Biochemist: A phenylalanine on one of the target's helices has binder side chains gathered around it. The target is a bacterial cytidine deaminase, and the binder is a 65-residue minibinder.

Target sequence: MTEPTLDDYKTLLAAAEAVKERAYAPYSRFRVGAAVLAKSGVSYSGCNVENVSFGLTLCAERVALASAVAAGEREFLAVAIATDKDEPVSPCGACRQVLAEFGGDMVVVLPGKNGPTLRPLDSLLPSGFGPADLPPPGGAPPPKE

Starting binder: NDDIGLYIYIFIHHYYNSADPEDYEEFKEMLEEDGITPEEFFEELSKVSPENAEEIEYIRKRFLQ

Computed backbone of the complex, before any changes:
Amino acid sequence: MTEPTLDDYKTLLAAAEAVKERAYAPYSRFRVGAAVLAKSGVSYSGCNVENVSFGLTLCAERVALASAVAAGEREFLAVAIATDKDEPVSPCGACRQVLAEFGGDMVVVLPGKNGPTLRPLDSLLPSGFGPADLPPPGGAPPPKE
Amino acid sequence: NDDIGLYIYIFIHHYYNSADPEDYEEFKEMLEEDGITPEEFFEELSKVSPENAEEIEYIRKRFLQ
């Protein structure tokens, strides 16, 4: 797959919505689903899997990415995230870093009223210190915003 | 109260493992913008995770300083 279409992004978001229903979230009661789109054109889904030991909790994005890597994928085009909120919920800093290991130019696909909202993964990084002051892997300098 | 689950999610998945004190201030600001006090948040967190009571109390003390 060379470049995803809007329909590809819509399909990916629908997969994230579907897997969200299977989340194991007894502590937060907040369900999140994620689907990653590999360069092969195959998608992989995951949902949050919480644990009584909070440090062992797995975010939906990590589950989806890990499933894809276990299937032999190494290059990714997009990640869709769906939650119990109608408004978009961005991935956390740790999940952004895990995803960025495989390319900061990955597109983050979030729900929107007029279709999916698309954001570059790099646009979701904190600005102004630490790793945010370094160029993204394989790419242009970080934005100054 | 409909937002308390979202904040428990954010805390567990995003902030619980953070060593950065600035992240705790960021989370505290999120709670306060939605009218949730840190005290209310930690009370609710303790209800859903009684096995973590000692660790939650340690974090609460650091958070409320």
């Amino acid at each position: 797959m060379t470049e995803p279409t809007l329909d590809d992004y819509k399909t990916l978001l629908a997969a994230a919505e579907a897997v969200k229903e299977r989340a194991y979230a007894p502590y937060s009661r907040f369900r999140v689903g994620a689907a990653v789109l590999a360069k092969s054109g195959v998608s992989y889904s995951g949902c949050n899997v919480e644990n009584v030991s909070f440090g062992l909790t797995l975010c939906a994005e990590r589950v989806a990415l890990a499933s894809a890597v276990a299937a032999g994928e190494r290059e990714f085009l997009a990640v869709a995230i769906a939650t119990d909120k109608d408004e978009p919920v961005s991935p956390c800093g740790a999940c952004r870093q895990v995803l960025a290991e495989f390319g900061g130019d990955m597109v983050v696909v979030l729900p929107g009223k007029n279709g999916p909202t698309l954001r570059p993964l790099d646009s979701l990084l904190p600005s102004g210190f630490g790793p945010a002051d370094l160029p993204p892997p394989g790419g242009a300098p970080p934005p100054k915003e | 109260n409909d937002d308390i689950g979202l904040y428990i999610y954010i805390f567990i998945h995003h902030y619980y493992n953070s060593a950065d004190p600035e992240d705790y201030e960021e989370f505290k600001e999120m709670l306060e913008e939605d009218g949730i006090t840190p005290e209310e948040f930690f009370e609710e967190l303790s209800k859903v995770s009684p096995e973590n009571a000692e660790e939650i109390e340690y974090i609460r003390k650091r958070f409320l300083q």

How do they meet?

Structural biologist: That is the target's F54, touched by binder I12, Y16, L45 and S49. Binder L6 and Y9 lie against target F30, and H14 against target C92. Every structure and binding outcome here is predicted rather than measured.

Biochemist: Each step puts swaps into the template, the best binder so far. How does D3N+L6M+N52I affect affinity?

Structural biologist: No discernible effect is predicted, so the template stays. Binder N3 replaces a salt bridge to target K85 with a hydrogen bond, and M6 keeps target F30. I52 trades a hydrogen bond to target V52's backbone for packing against Y27, V52 and F54, while binder E51 loses V52. Gains and losses may cancel.

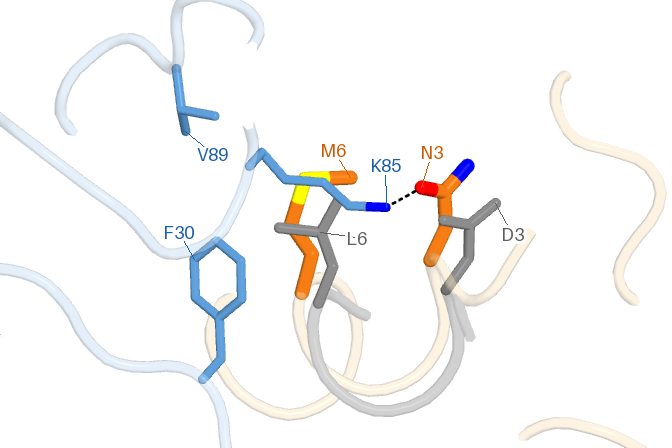
L6M and D3N near target F30, K85 and V89, with old side chains gray, new ones orange and target residues blue. The close-ups each come from a single predicted structure, whose polar contacts are dashed; the text counts only contacts that most of the models share.

Biochemist: Is the interaction likely to be reinforced by L6I+Y9N+I12D+S49V?

Structural biologist: No, likely undermined, and no reliable pose emerges. Binder Y9 covered target F30, V32 and N48, and I12 met target F54 and T57. Removing a ring and putting a charge against a hydrophobic surface could both be costly.

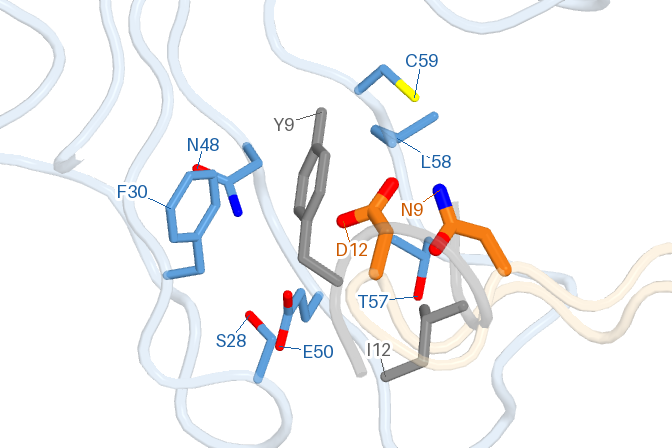
I12D and Y9N laid onto the earlier pose, near target F30, N48 and T57.

Biochemist: Would G5N+L45Y+V48M+N52I bind less well than the template?

Structural biologist: No, about as well in the prediction, and the template stands. The binder shifts, with Y45 hydrogen-bonding to target Y27's backbone, N5 and M48 reaching target R29, and I52 meeting Y27. However, binder S49 leaves target F54 and E51 leaves target V52, so contacts seem merely redistributed.

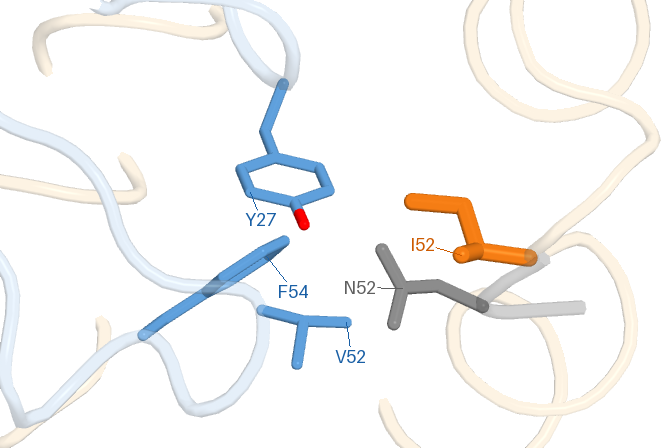
N52I near target Y27, V52 and F54, with the old binder laid onto the new pose.

Biochemist: Briefly, what should I expect from I12M+H14F+Y16K?

Structural biologist: Diminished binding is expected, with no dependable pose. Binder I12 and Y16 both lay against target F54, and H14 against target C92. Flexible methionine and charged lysine may cradle that phenylalanine poorly, though H14F could also contribute.

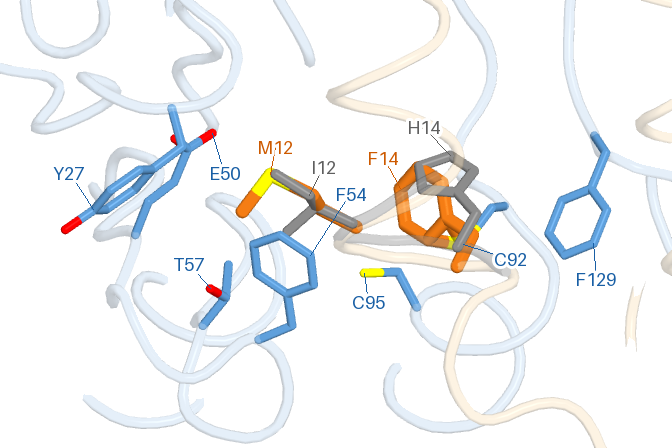
I12M and H14F near target F54, T57 and C92.

Biochemist: Evaluate D3N+H13N+H14E for me.

Structural biologist: Predicted affinity increases, making this the template. As the pose shifts, binder E14 keeps target C92 and hydrogen-bonds to G93's backbone, plausibly because a carboxylate suits a backbone NH. The smaller N13 gives up histidine's hydrogen bond to target E50 and only grazes the site. D3N again hydrogen-bonds to target K85, as in the neutral first step, so I suspect the histidine swaps matter more.

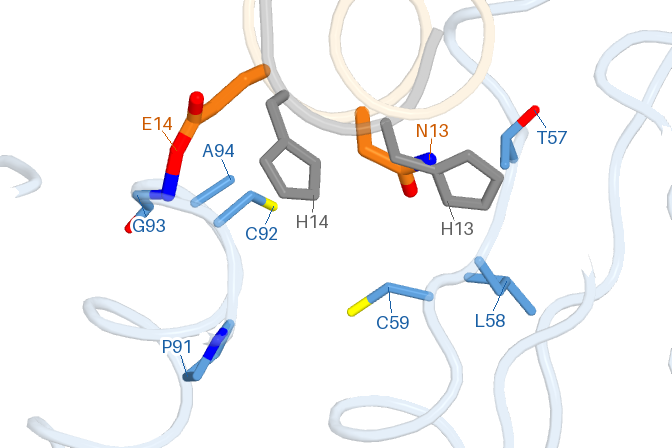
H13N and H14E near target T57, C59, C92 and G93.

Biochemist: Does N17K+S46I+S49A+E54A reinforce the interaction?

Structural biologist: Yes, likely reinforced, and all four carry forward. Binder K17 rests on target G55, which asparagine only brushed. A49 keeps serine's contacts with target Y27 and F54, and a methyl may suit those rings better than a hydroxyl. Binder positions 46 and 54 make no lasting contact. The shifted pose brings binder I56 to target F54 and takes Y9 off target N48.

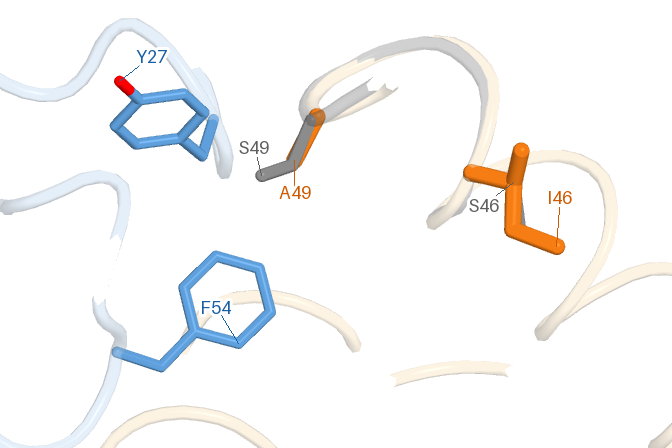
S49A and S46I with target Y27 and F54, the old binder laid onto the new pose.

Biochemist: Would N3Y+K17N+E22A bind less well?

Structural biologist: Yes, less well by prediction, so we keep the template. Binder Y3 lies against target K85 without the former hydrogen bond, and N17 hardly reaches target G55. Either loss could matter; binder position 22 stays off the interface.

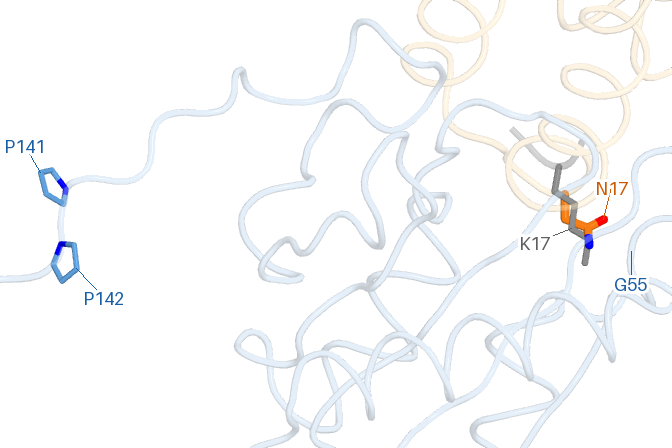
K17N near target G55, P141 and P142.

Biochemist: And the expected effect of N52I+Y58E?

Structural biologist: Enhanced binding is expected, giving a new template. Binder I52 exchanges its hydrogen bond to target V52's backbone for hydrophobic contact with V52 and F54. Binder F11 also reaches F54 as I56 withdraws. N52I appeared in two neutral steps, so the gain may depend on the changed template or on Y58E, which makes no steady contact.

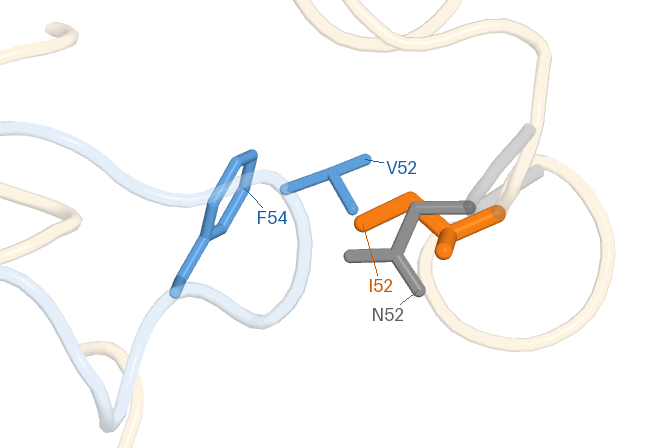
N52I beside target V52 and F54.

Biochemist: What does I12Y+N13E+E26I+E51D do to affinity?

Structural biologist: Predicted affinity falls sharply, and the binder cannot be placed with confidence. Its I12 sat against target F54 and T57, N13 against C92, and E51 against V52. Tyrosine may crowd the isoleucine's space, and E13 adds a charge beside binder E14, but neither explanation is isolated.

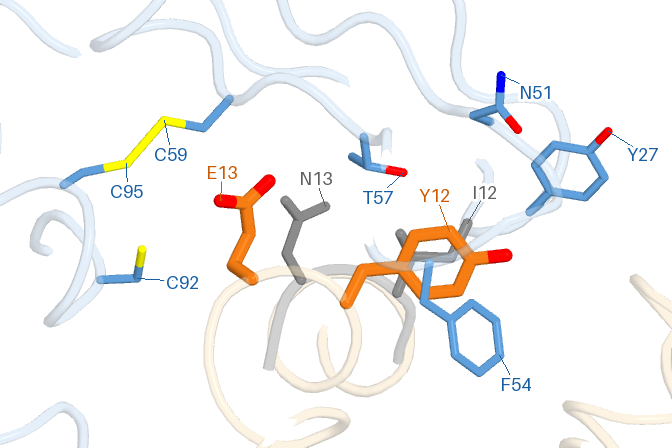
I12Y and N13E near target F54, T57 and C92.

Biochemist: Is L6M+E51Q+R60K likely to strengthen the interaction?

Structural biologist: No, it is likely left as is, and so is the template. Binder M6 keeps target F30 and adds K85, Q51 keeps target V52, and K60 stays clear. Binder I10 picks up target F129 in the shifted pose. These conservative swaps seem tolerated, but the added contacts bring no evident benefit.

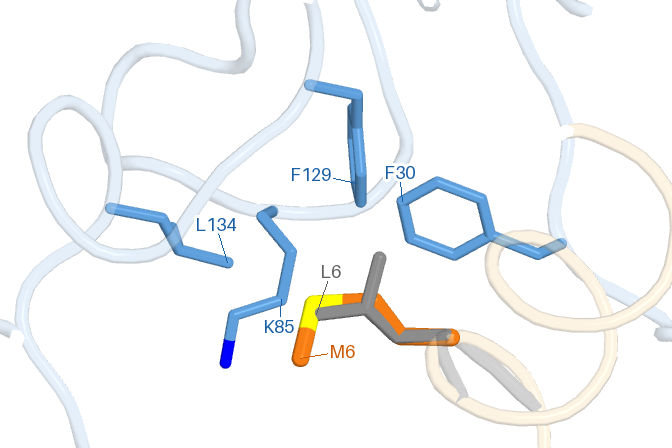
L6M near target F30, K85 and F129, with the old binder laid onto the new pose.

Biochemist: Would N13Q+E29R+E32A+I52E be weaker than the template?

Structural biologist: Yes, it is predicted to be weaker and is set aside. Binder Q13 still meets target C92, and positions 29 and 32 stay off the interface. E52 keeps target V52 but loses F54, as does binder F11. A carboxylate is probably a poor substitute for isoleucine beside that ring.

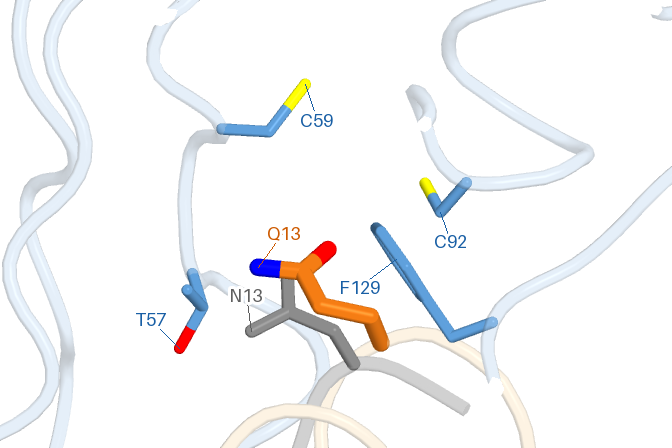
N13Q near target T57, C59 and C92.

Biochemist: In short, what is expected of E14H+Y16F+V48E+I52A?

Structural biologist: Diminished binding is expected, so nothing carries forward. Binder H14 moves to target F129, giving up C92 and the G93 hydrogen bond. A52 and F11 lose target F54, although F16 keeps it and I56 returns to it. Binder E48 gains a salt bridge to target R29, and E26 a hydrogen bond to target S127, apparently without compensating.

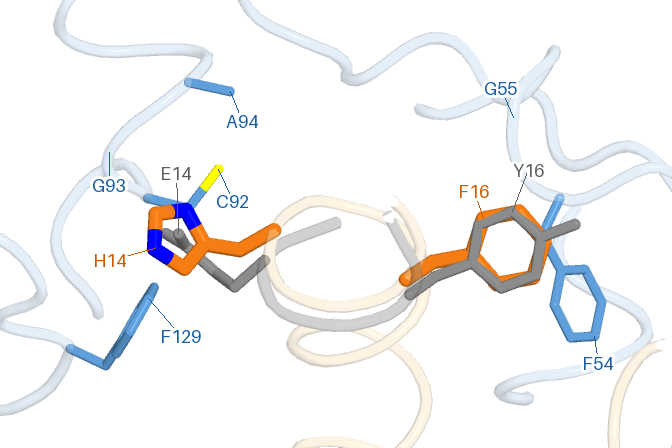
E14H and Y16F near target F54, G55, C92 and G93.

Biochemist: How would you evaluate I8F+Y9N+E26P?

Structural biologist: Computed affinity decreases greatly. Binder F8 still meets target S28, but N9 keeps only target F30, losing V32, and F11 leaves target F54 as the pose moves. Losing the tyrosine ring is one plausible cause. Proline could also disturb the binder's second helix without touching the target.

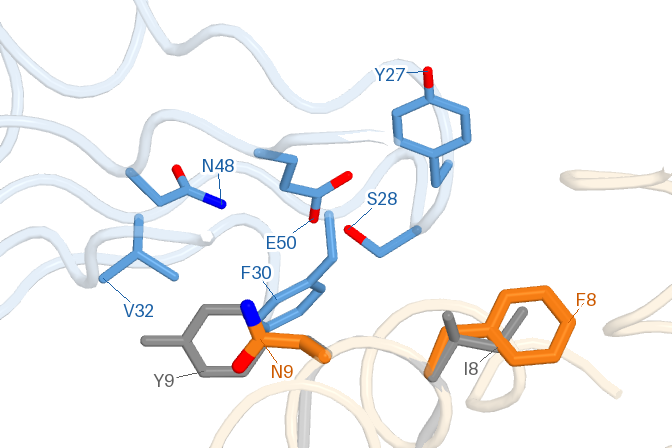
Y9N and I8F near target S28, F30 and V32, with the old binder laid onto the new pose.

Biochemist: Is the interaction reinforced by E32A+E51Q+I56L+F63Y?

Structural biologist: Yes, likely reinforced, and this becomes the template. The contacts do little to explain it. The pose shifts, binder Q51 meets target V52 as glutamate did, L56 skims target F54, and A32 and Y63 make no steady contact. E51Q also appeared in a neutral step and E32A in a losing one, so I cannot credit a single swap.

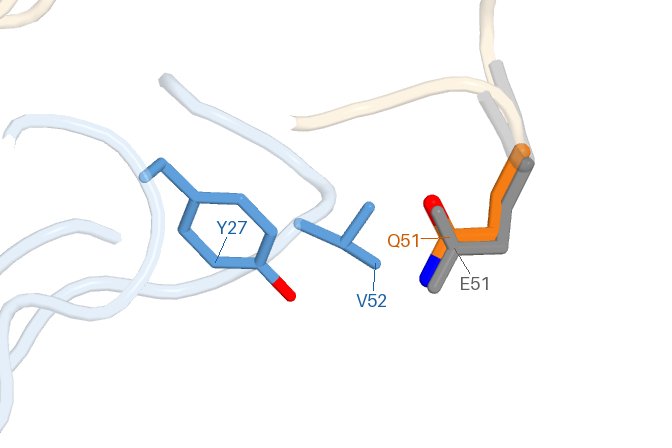
E51Q near target Y27 and V52.

Biochemist: Would L6I+K17G+A49S+Q51D bind less well?

Structural biologist: Yes, far less well in the prediction. Binder I6 keeps target F30 and adds K85, but G17 loses target G55, S49 loses target Y27, and D51 loses target V52. Glycine and aspartate may simply be too short to reach, and serine makes position 49 polar again.

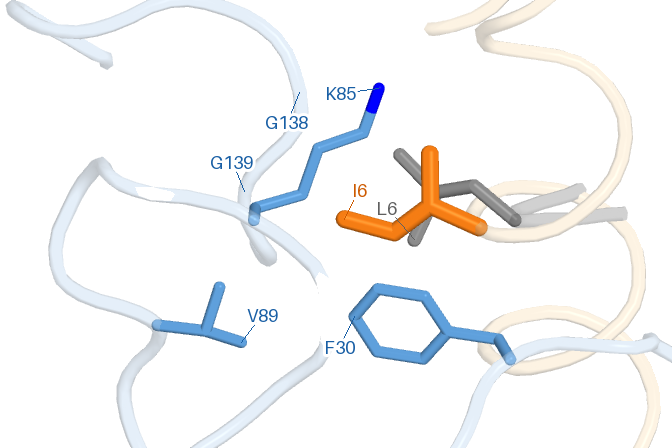
L6I near target F30, K85 and V89.

Biochemist: What is the expected effect of G5D+I8Q+N13V+A49W?

Structural biologist: Binding is expected to drop steeply, with no trustworthy pose. In the template, binder A49 nestles against target Y27 and F54, where tryptophan may not fit. The other swaps put polar groups near target S28 and F30, and a branched side chain beside target C92, so blame may be shared.

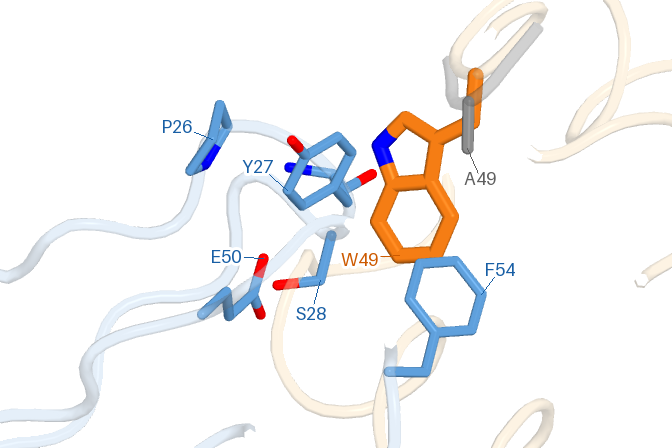
A49W laid onto the earlier pose, near target Y27, S28 and F54.

Biochemist: Evaluate the effect of I8M+Y9I+K17S+V48L.

Structural biologist: Predicted affinity decreases markedly. Binder I9 keeps target F30 but loses V32, as asparagine did, suggesting that hydrophobicity alone cannot replace tyrosine's reach. S17 scarcely contacts target G55. M8 keeps target S28 and L48 adds target R29, but evidently that is not enough.

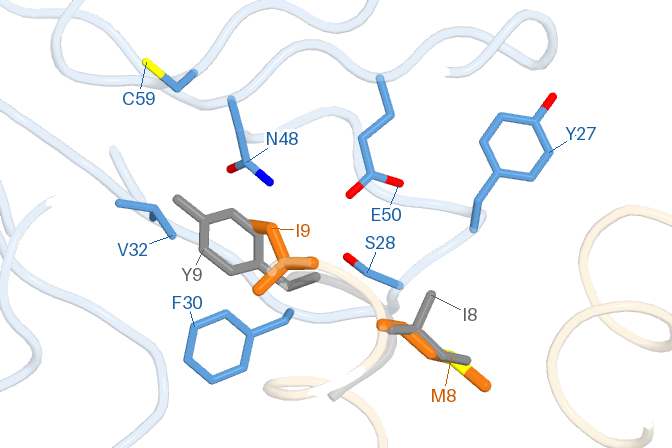
Y9I and I8M near target S28, F30 and V32.

Biochemist: Is G5Q+Y9W+A49L likely to reinforce the interaction?

Structural biologist: No, likely badly undermined, and the placement is uncertain. All three swaps add bulk: binder position 5 near target S28 and F30, position 9 against target F30 and V32, and position 49 against target Y27 and F54. Crowding is a reasonable guess, without new contacts to confirm it.

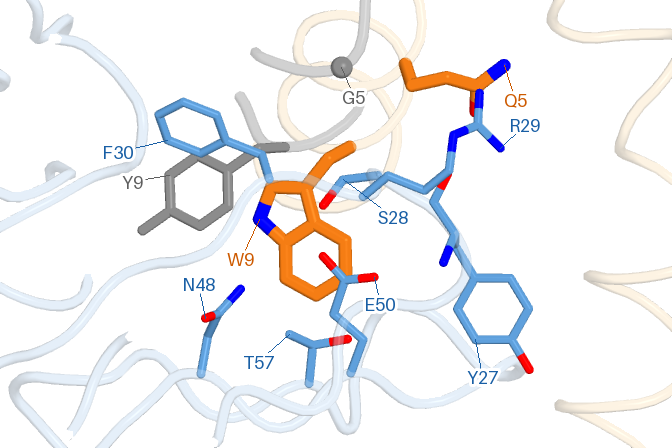
Y9W and G5Q laid onto the earlier pose, near target S28, F30 and N48.

Biochemist: Which design comes out best overall?

Structural biologist: The template made by E32A+E51Q+I56L+F63Y, which also carries D3N+H13N+H14E, N17K+S46I+S49A+E54A and N52I+Y58E. It is predicted to bind far better than the start, with a confidently modelled interface.

Final binder: NDNIGLYIYIFINEYYKSADPEDYEEFKEMLAEDGITPEEFFEELIKVAPQIAAELEEIRKRYLQ

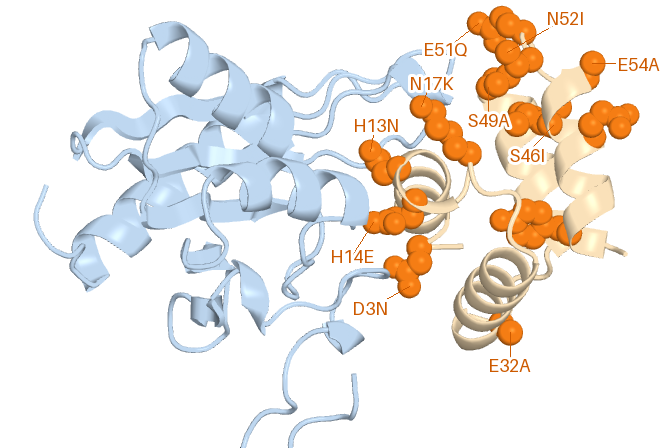
The whole final complex, with the target pale blue, the binder pale orange and side chains that differ from the start as orange spheres.

Biochemist: So what does this target want from a binder?

Structural biologist: The predictions favor a largely hydrophobic cradle for target F54, formed by binder F11, I12, Y16, L45, A49 and I52, with V48 against target Y27. They favor isoleucine at binder positions 12 and 52, a small nonpolar residue at 49, and tyrosine at 9 to span target F30 and V32. Leucine or methionine at 6 can cover F30, with isoleucine at 8 against target S28.

Among polar residues, they favor binder E14 for target G93's backbone, N13 beside target C92, and N3 for target K85. Binder K17 and Q51 supply the length to reach target G55 and V52.

They argue against bulk at binder position 49, negative charge at 12 or 52, shortening 17 or 51, and replacing Y9. Because the swaps always came in groups, each preference is an inference, and extra contacts alone are no guarantee of better predicted binding.